Q: The target is a Crinkler effector protein N-terminal domain-containing protein from Glomeromycetes.

Target sequence: MLGCIILGEENAFPVDFDTNKTIGHLKGAIKEQAGLVEPAHKLILWRVNIPENEKYEIHEGINIKEMFRGEKLVSDLKTIGQVFKIPPPSEHIHIIVELPATTVLMNRNINILSTI

Starting minibinder: NNLSAASLLSIKRREKIKMLKELRKEATSRIKKLIKAIKELTKQLASKGGKSKAEQQKIKQKKSRNIRRLVKAQKDLAAVKAA

Modelled complex:
């Protein structure tokens, strides 16, 4: 199982995986498991390896690449086995899910626009 | 370098107005989708169609997540309108 968390939400959730399935299929599984209204292909996934007891450090506005050495998954056609260590470490968050820019950019852009 | 300060401010203001219109449209669309998702999940919970307790709990969790998302999206829209 891969531990997932949606950026800006408090609770992580597990997603079952098949190493032969693609990142695109993984996005579909995440959308279904979390009940997201966004199209699956628009989800932005970051590969991370964060102990679950540190999940409270994950919040909107954080630089995922710099703070957690996150790698944005840019290819939906790569397999899960090509991207993740197998078996993935237990009790870790392996994926941060960033919703389409509308929600995240709205928070950041509103703050920037208010200062202009 | 003949671009005046007044011209730069006018350009930045137009870009801000355009961005706010796009954010408002997107936030409104997301709110509509969230309301629809919550209504559908509520119908699934009201159905007597032989769902296990585990399946019912998953549907309740999805509904609760989407209610929280709706509240946040409404706050975001209000902030866009106030900007």
């Amino acid at each position: 199982m891969l531990g997932c968390i949606i950026l800006g939400e408090e609770n992580a959730f597990p997603v079952d995986f098949d190493t032969n399935k693609t990142i695109g299929h993984l996005k579909g599984a995440i959308k279904e498991q979390a009940g997201l209204v966004e199209p699956a292909h628009k989800l932005i996934l970051w590969r991370v390896n964060i102990p679950e007891n540190e999940k409270y450090e994950i919040h909107e506005g954080i630089n995922i690449k710099e703070m957690f050495r996150g790698e944005k998954l840019v290819s939906d056609l790569k397999t899960i086995g090509q991207v993740f260590k197998i078996p993935p470490p237990s009790e870790h968050i392996h994926i941060i899910v960033e919703l389409p820019a509308t929600t995240v950019l709205m928070n950041r852009n509103i703050n920037i626009l208010s200062t202009i | 370098n003949n671009l005046s300060a007044a011209s730069l401010l006018s350009i930045k203001r137009r870009e801000k107005i355009k961005m706010l219109k796009e954010l408002r449209k997107e936030a409104t669309s997301r709110i509509k989708k969230l309301i629809k998702a919550i209504k559908e999940l509520t119908k699934q919970l009201a159905s007597k169609g032989g769902k296990s307790k585990a399946e019912q709990q998953k549907i309740k969790q999805k509904k609760s997540r989407n209610i929280r998302r709706l509240v946040k999206a409404q706050k975001d829209l209000a902030a866009v309108k106030a900007a």

A: Every structure and outcome discussed here is a computational prediction, not a measurement.

Q: What happens when the binder has histidine in place of Arg30, tryptophan in place of Lys62 and asparagine in place of Asp76?

A: This mutant scores far below the starting design. Originally, Arg30 and Lys62 form salt bridges with target Glu38 and Glu32, and Asp76 rests against target Met106. Losing those charge pairs may be costly, but the mutant cannot be placed reliably enough to tell.

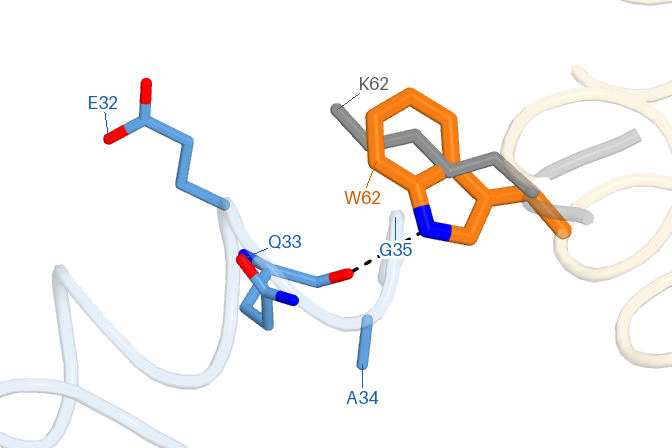
Tryptophan in place of Lys62, with the old side chain gray, the new one orange and target residues, including Glu32 and Gly35, blue. The close-ups each come from a single predicted structure, whose polar contacts are dashed; the text counts only contacts that most of the models share.

Q: And leucine in place of Lys16, tyrosine in place of Leu20 and arginine in place of Lys62?

A: That scores below the start. The binder shifts, and positions 16 and 20 trade target Leu113 for Ile112. Leucine cannot make Lys16's hydrogen bond to the target backbone, and Arg62, though still positive, loses the bridge to target Glu32.

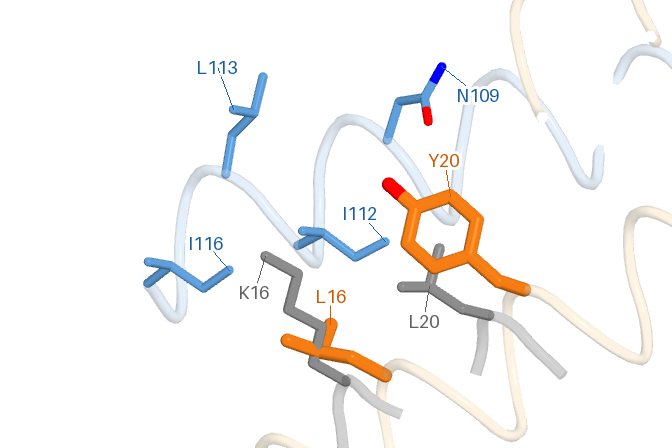
Leucine in place of Lys16 and tyrosine in place of Leu20, with target Ile112, Leu113 and Ile116.

Q: What about histidine in place of Arg30, leucine in place of Ala37 and isoleucine in place of Asn66?

A: It scores far below the start, with no dependable arrangement of the complex. Histidine is shorter than arginine and mostly neutral, so it probably suits target Glu38 poorly. Isoleucine's side chain cannot reproduce Asn66's hydrogen bond to the backbone of target Gly35.

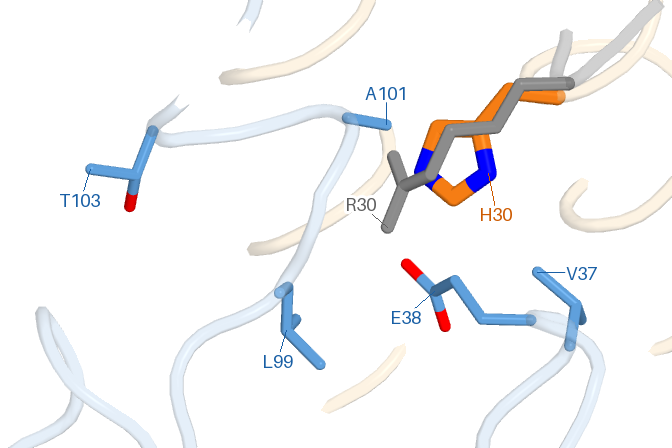
Histidine in place of Arg30, with target Val37 and Glu38.

Q: Suppose histidine in place of Arg30 comes with threonine in place of Asn66 and leucine in place of Asp76?

A: The result scores far below the start. His30 only grazes target Glu38, and Thr66 only grazes target Gly35, suggesting that neither reaches far enough to keep the old polar bond. Leu76 meets target Leu105 instead of Met106.

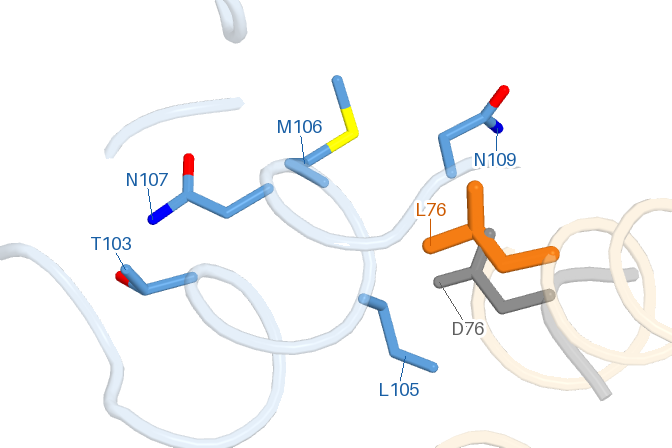
Leucine in place of Asp76, with target Leu105 and Met106.

Q: How do lysine in place of Arg30, proline in place of Leu34 and serine in place of Asp76 fare?

A: Together they score far below the start, and their contacts are uncertain. Leu34 normally lies against target Val37, and proline there could distort the binder's second helix. That leaves open whether lysine alone could serve at position 30.

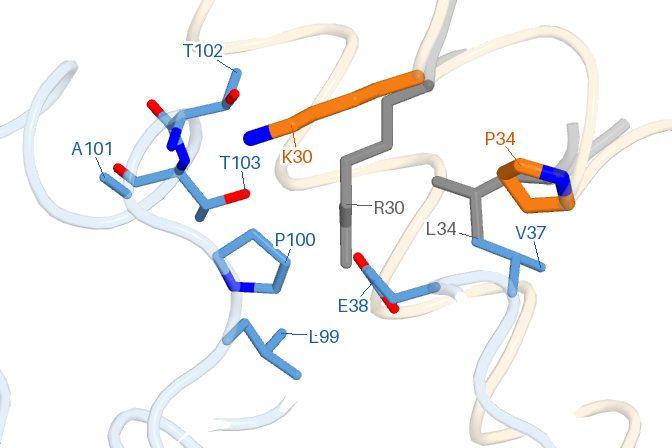
Lysine in place of Arg30 and proline in place of Leu34, overlaid on the earlier design's pose, with target Val37 and Glu38.

Q: What of arginine in place of Lys16, phenylalanine in place of Glu26 and alanine in place of Val80?

A: This scores about level with the start, which remains the working design. Arg16 still touches target Leu113, without the hydrogen bond, and Phe26 inherits the contact with target Thr102. The small Ala80 no longer reaches target Ile110.

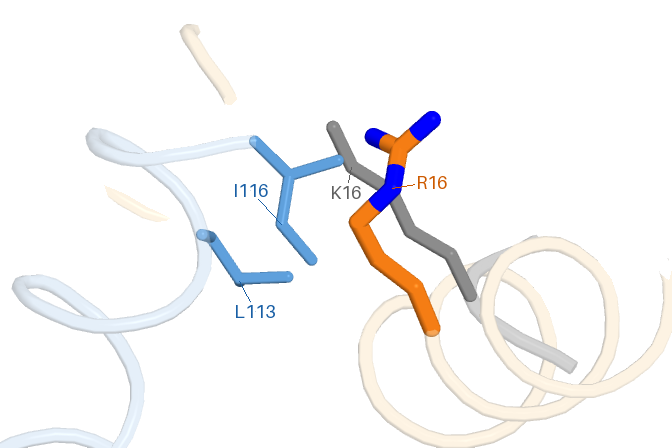
Arginine in place of Lys16, with target Leu113 and Ile116.

Q: And isoleucine in place of Leu8, phenylalanine in place of Glu26 and glutamine in place of Asp76?

A: This mutant scores above the start and becomes the working design. Phe26 spans target Thr102 and Thr103. On the third helix, Gln76 keeps the contact with target Met106 and adds a hydrogen bond to Asn107, plausibly through its longer reach. Position 8 has no stable contact before or after. No single change can be given the credit.

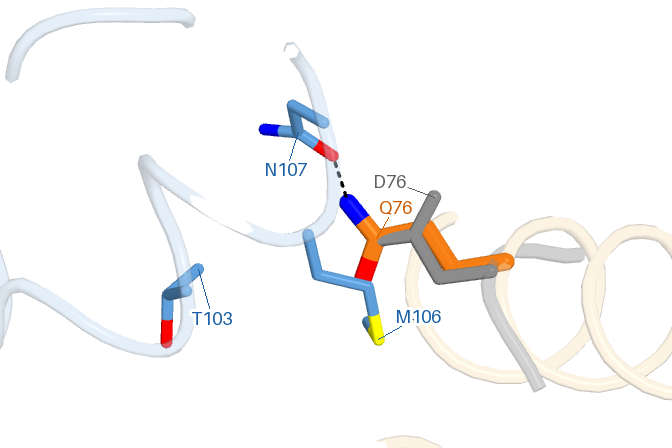
Glutamine in place of Asp76, with target Met106 and Asn107.

Q: From there, what about lysine in place of Leu23, tyrosine in place of Leu34 and histidine in place of Gln76?

A: It scores far below the working design and has no trustworthy placement. Leu23 ordinarily sits against target Met106, a greasy neighbor likely to disfavor a charge. Disturbing Leu34's contact with target Val37 or Gln76's bond to target Asn107 could also matter.

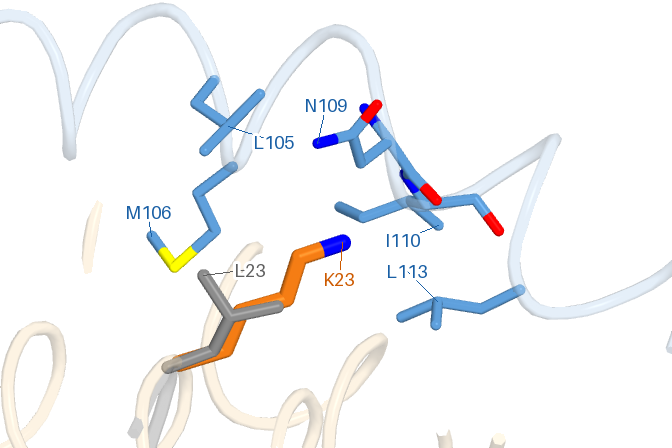
Lysine in place of Leu23, overlaid on the earlier design's pose, with target Met106, Asn109 and Ile110.

Q: What comes of phenylalanine in place of Arg68, glycine in place of Arg69 and arginine in place of Lys72?

A: They score far below the working design, leaving the geometry unsettled. Before the changes, Arg68 hardly engages, Lys72 pairs with target Glu60, and Arg69 both bridges to target Glu9 and bonds to the backbone of Ala34 and Gly35. Glycine removes that side chain and tends to loosen helices, making it a likely culprit.

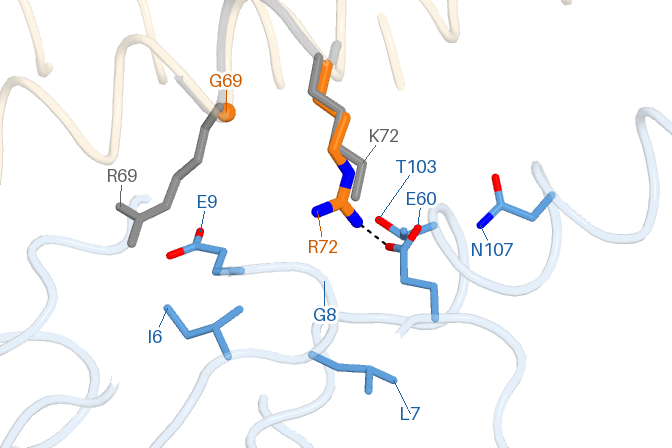
Arginine in place of Lys72 and glycine in place of Arg69, with target Glu9 and Glu60.

Q: How about arginine in place of Leu23, leucine in place of Phe26 and arginine in place of Ala27?

A: That combination scores far below the working design. The binder moves, bringing Arg23 to target Val104 and Leu26 to target Ala101. Positions 23, 27 and 76 all leave target Met106, and the bond to target Asn107 disappears. Long, charged side chains may fit this hydrophobic face badly.

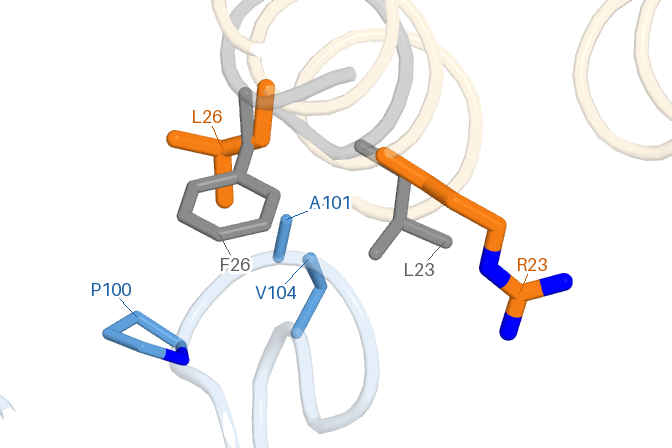
Arginine in place of Leu23 and leucine in place of Phe26, with the old binder overlaid on the new pose beside target Ala101 and Val104.

Q: And alanine in place of Leu20, isoleucine in place of Leu23 and aspartate in place of Ala27?

A: This scores about the same as the working design and is not kept. Ala20 loses target Leu113, and in a shifted pose Ile23 exchanges target Met106 for Val104 and Arg108. A new salt bridge from Asp27 to target Arg108 may offset the losses.

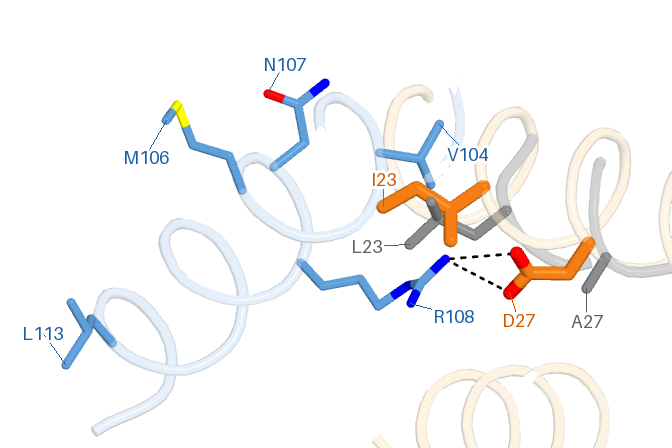
Isoleucine in place of Leu23 and aspartate in place of Ala27, with target Val104, Met106 and Arg108.

Q: What happens with serine in place of Asn2, tyrosine in place of Leu3 and isoleucine in place of Ala79?

A: The mutant scores above the working design and replaces it. Where Ala79 only brushes target Ile110, the larger Ile79 nestles against Ile110, Leu113 and Ser114, apparently filling a mostly hydrophobic space. The binder's N-terminal end also engages: Asn1 and Tyr3 hydrogen-bond through their backbones to target Asn109, and Ile8 meets target Ile112 and Ile116. Either region could account for the gain.

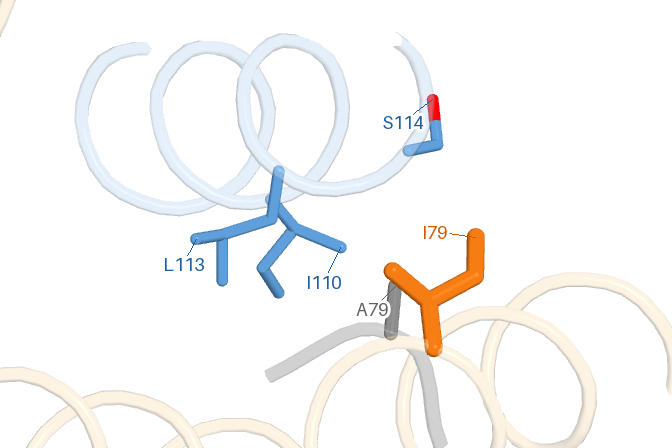
Isoleucine in place of Ala79, with target Ile110, Leu113 and Ser114.

Q: Then leucine in place of Ala27, aspartate in place of Lys32 and histidine in place of Ala83?

A: These score below the new working design. Leu27 gains target Ile110, His83 adds a hydrogen bond to the backbone of target Leu113, and binder position 32 stays out of contact. However, Phe26 loses target Ile110 and the N-terminal bonds to target Asn109 vanish, which may outweigh the additions.

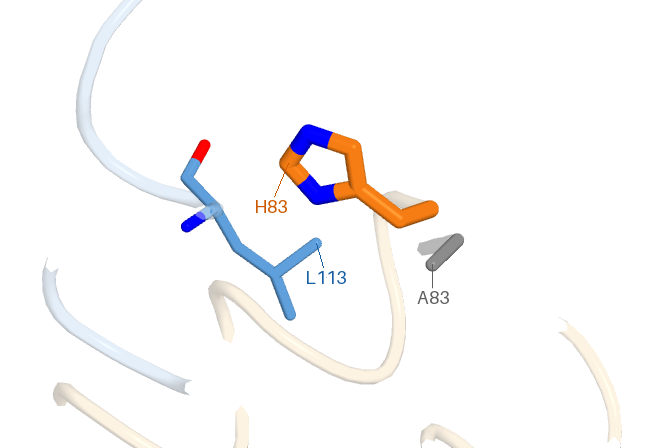
Histidine in place of Ala83, with target Leu113.

Q: What if leucine in place of Ala27 accompanies alanine in place of Lys33 and asparagine in place of Arg65?

A: It scores below the working design. Leu27 finds no lasting partner, Ala33 still touches target Val37, and the shorter Asn65 retains little of Arg65's contact with target Ala34. The binder shifts and loses its N-terminal bonds to target Asn109, possibly contributing to the drop.

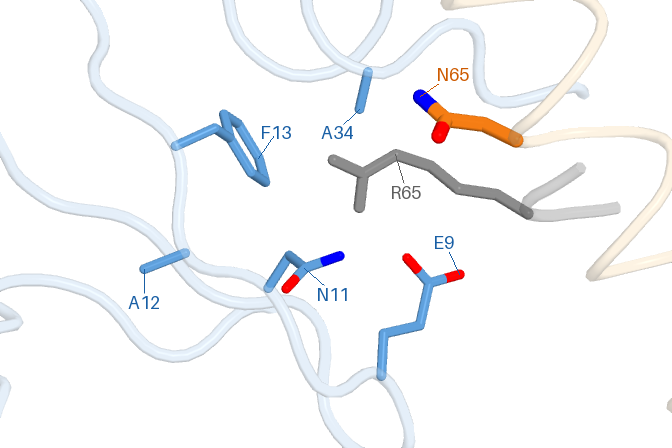
Asparagine in place of Arg65, with target Glu9, Phe13 and Ala34.

Q: And aspartate in place of Ser2, isoleucine in place of Leu9 and isoleucine in place of Ala37?

A: This set scores below the working design. Ile37 makes fuller contact than alanine, reaching target Gly35 and Val37, but positions 2 and 9 lose their faint contacts. The bonds to target Asn109 and Ile8's contact with target Ile112 also go, so a loosened N-terminal end is a plausible cause.

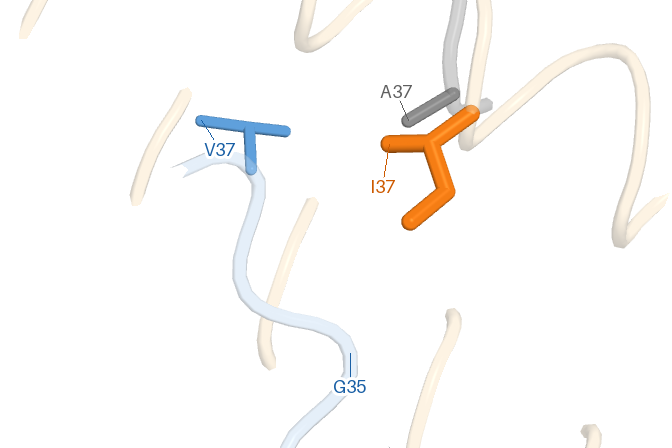
Isoleucine in place of Ala37, with target Gly35 and Val37.

Q: What about isoleucine in place of Leu9, isoleucine in place of Arg30 and arginine in place of Lys33?

A: That mutant scores far below the working design. Arg33 keeps target Val37, but nonpolar Ile30 cannot pair with target Glu38. The binder repositions and sheds N-terminal contacts, and a new bridge from Arg65 to target Glu9 seems insufficient compensation.

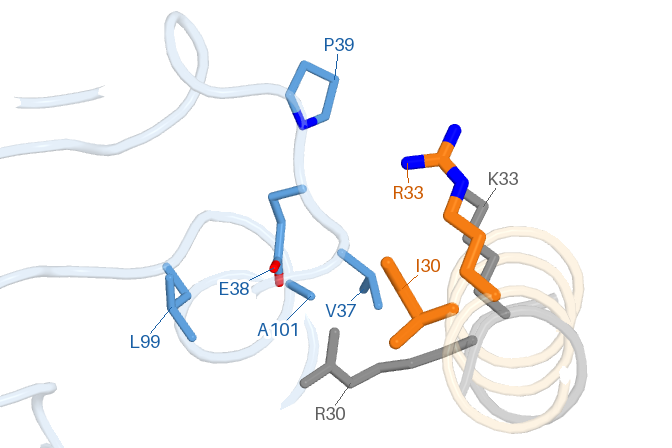
Isoleucine in place of Arg30 and arginine in place of Lys33, with target Val37, Glu38 and Ala101.

Q: How do phenylalanine in place of Met19, valine in place of Leu23 and tyrosine in place of Arg30 compare?

A: They score below the working design. In an altered pose, Phe19 reaches target Ile112, and Tyr30 lies against target Val37, Ala101 and Leu105. Val23 meets target Val104 instead of Met106, Asn109 and Ile110. The new packing apparently does not repay losing the bridge to target Glu38 and the N-terminal bonds.

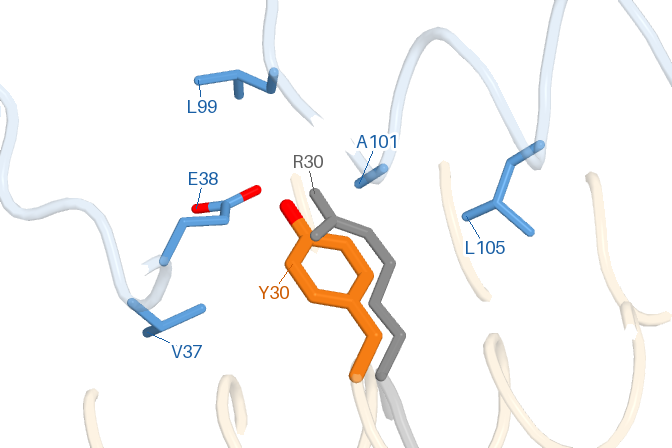
Tyrosine in place of Arg30, with target Val37, Glu38, Ala101 and Leu105.

Q: Which design is best overall?

A: It is the one with serine in place of Asn2, tyrosine in place of Leu3, isoleucine in place of Leu8, phenylalanine in place of Glu26, glutamine in place of Asp76 and isoleucine in place of Ala79. It scores far above the start, and its interface is predicted with confidence.

Its sequence: NSYSAASILSIKRREKIKMLKELRKFATSRIKKLIKAIKELTKQLASKGGKSKAEQQKIKQKKSRNIRRLVKAQKQLAIVKAA

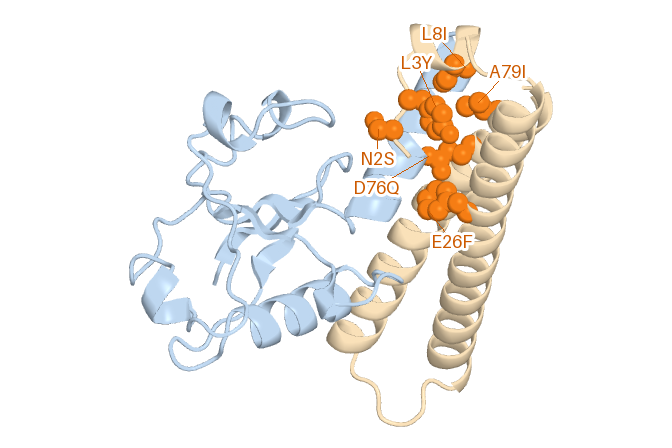
The whole final complex, with the target pale blue, the binder pale orange and side chains that differ from the start as orange spheres.

Q: So what does this target want from a binder?

A: The predictions favor hydrophobic side chains along the target's C-terminal helix: binder Leu23 and Phe26 against target Met106 and Ile110, with binder Ile8, Leu20, Ile79 and Val80 covering the stretch from Ile110 to Ile116. Hydrogen bonds accompany that packing, from Gln76 to target Asn107 and from the binder's N-terminal backbone to target Asn109.

They also favor long, positive side chains facing the target's glutamates: binder Arg30, Lys62, Arg69 and Lys72 pair with Glu38, Glu32, Glu9 and Glu60, respectively. Asn66 and Arg69 bond to the target backbone at Gly35, while Lys33 and Leu34 cover target Val37.

Because the changes come in groups, the cautions are inferences. Every mutant lacking Arg30, Lys62, Asn66 or Arg69 scores lower, as do those with a positive charge at position 23 or proline in the second helix. The predictions favor adding packing only where the existing salt bridges and hydrogen bonds survive.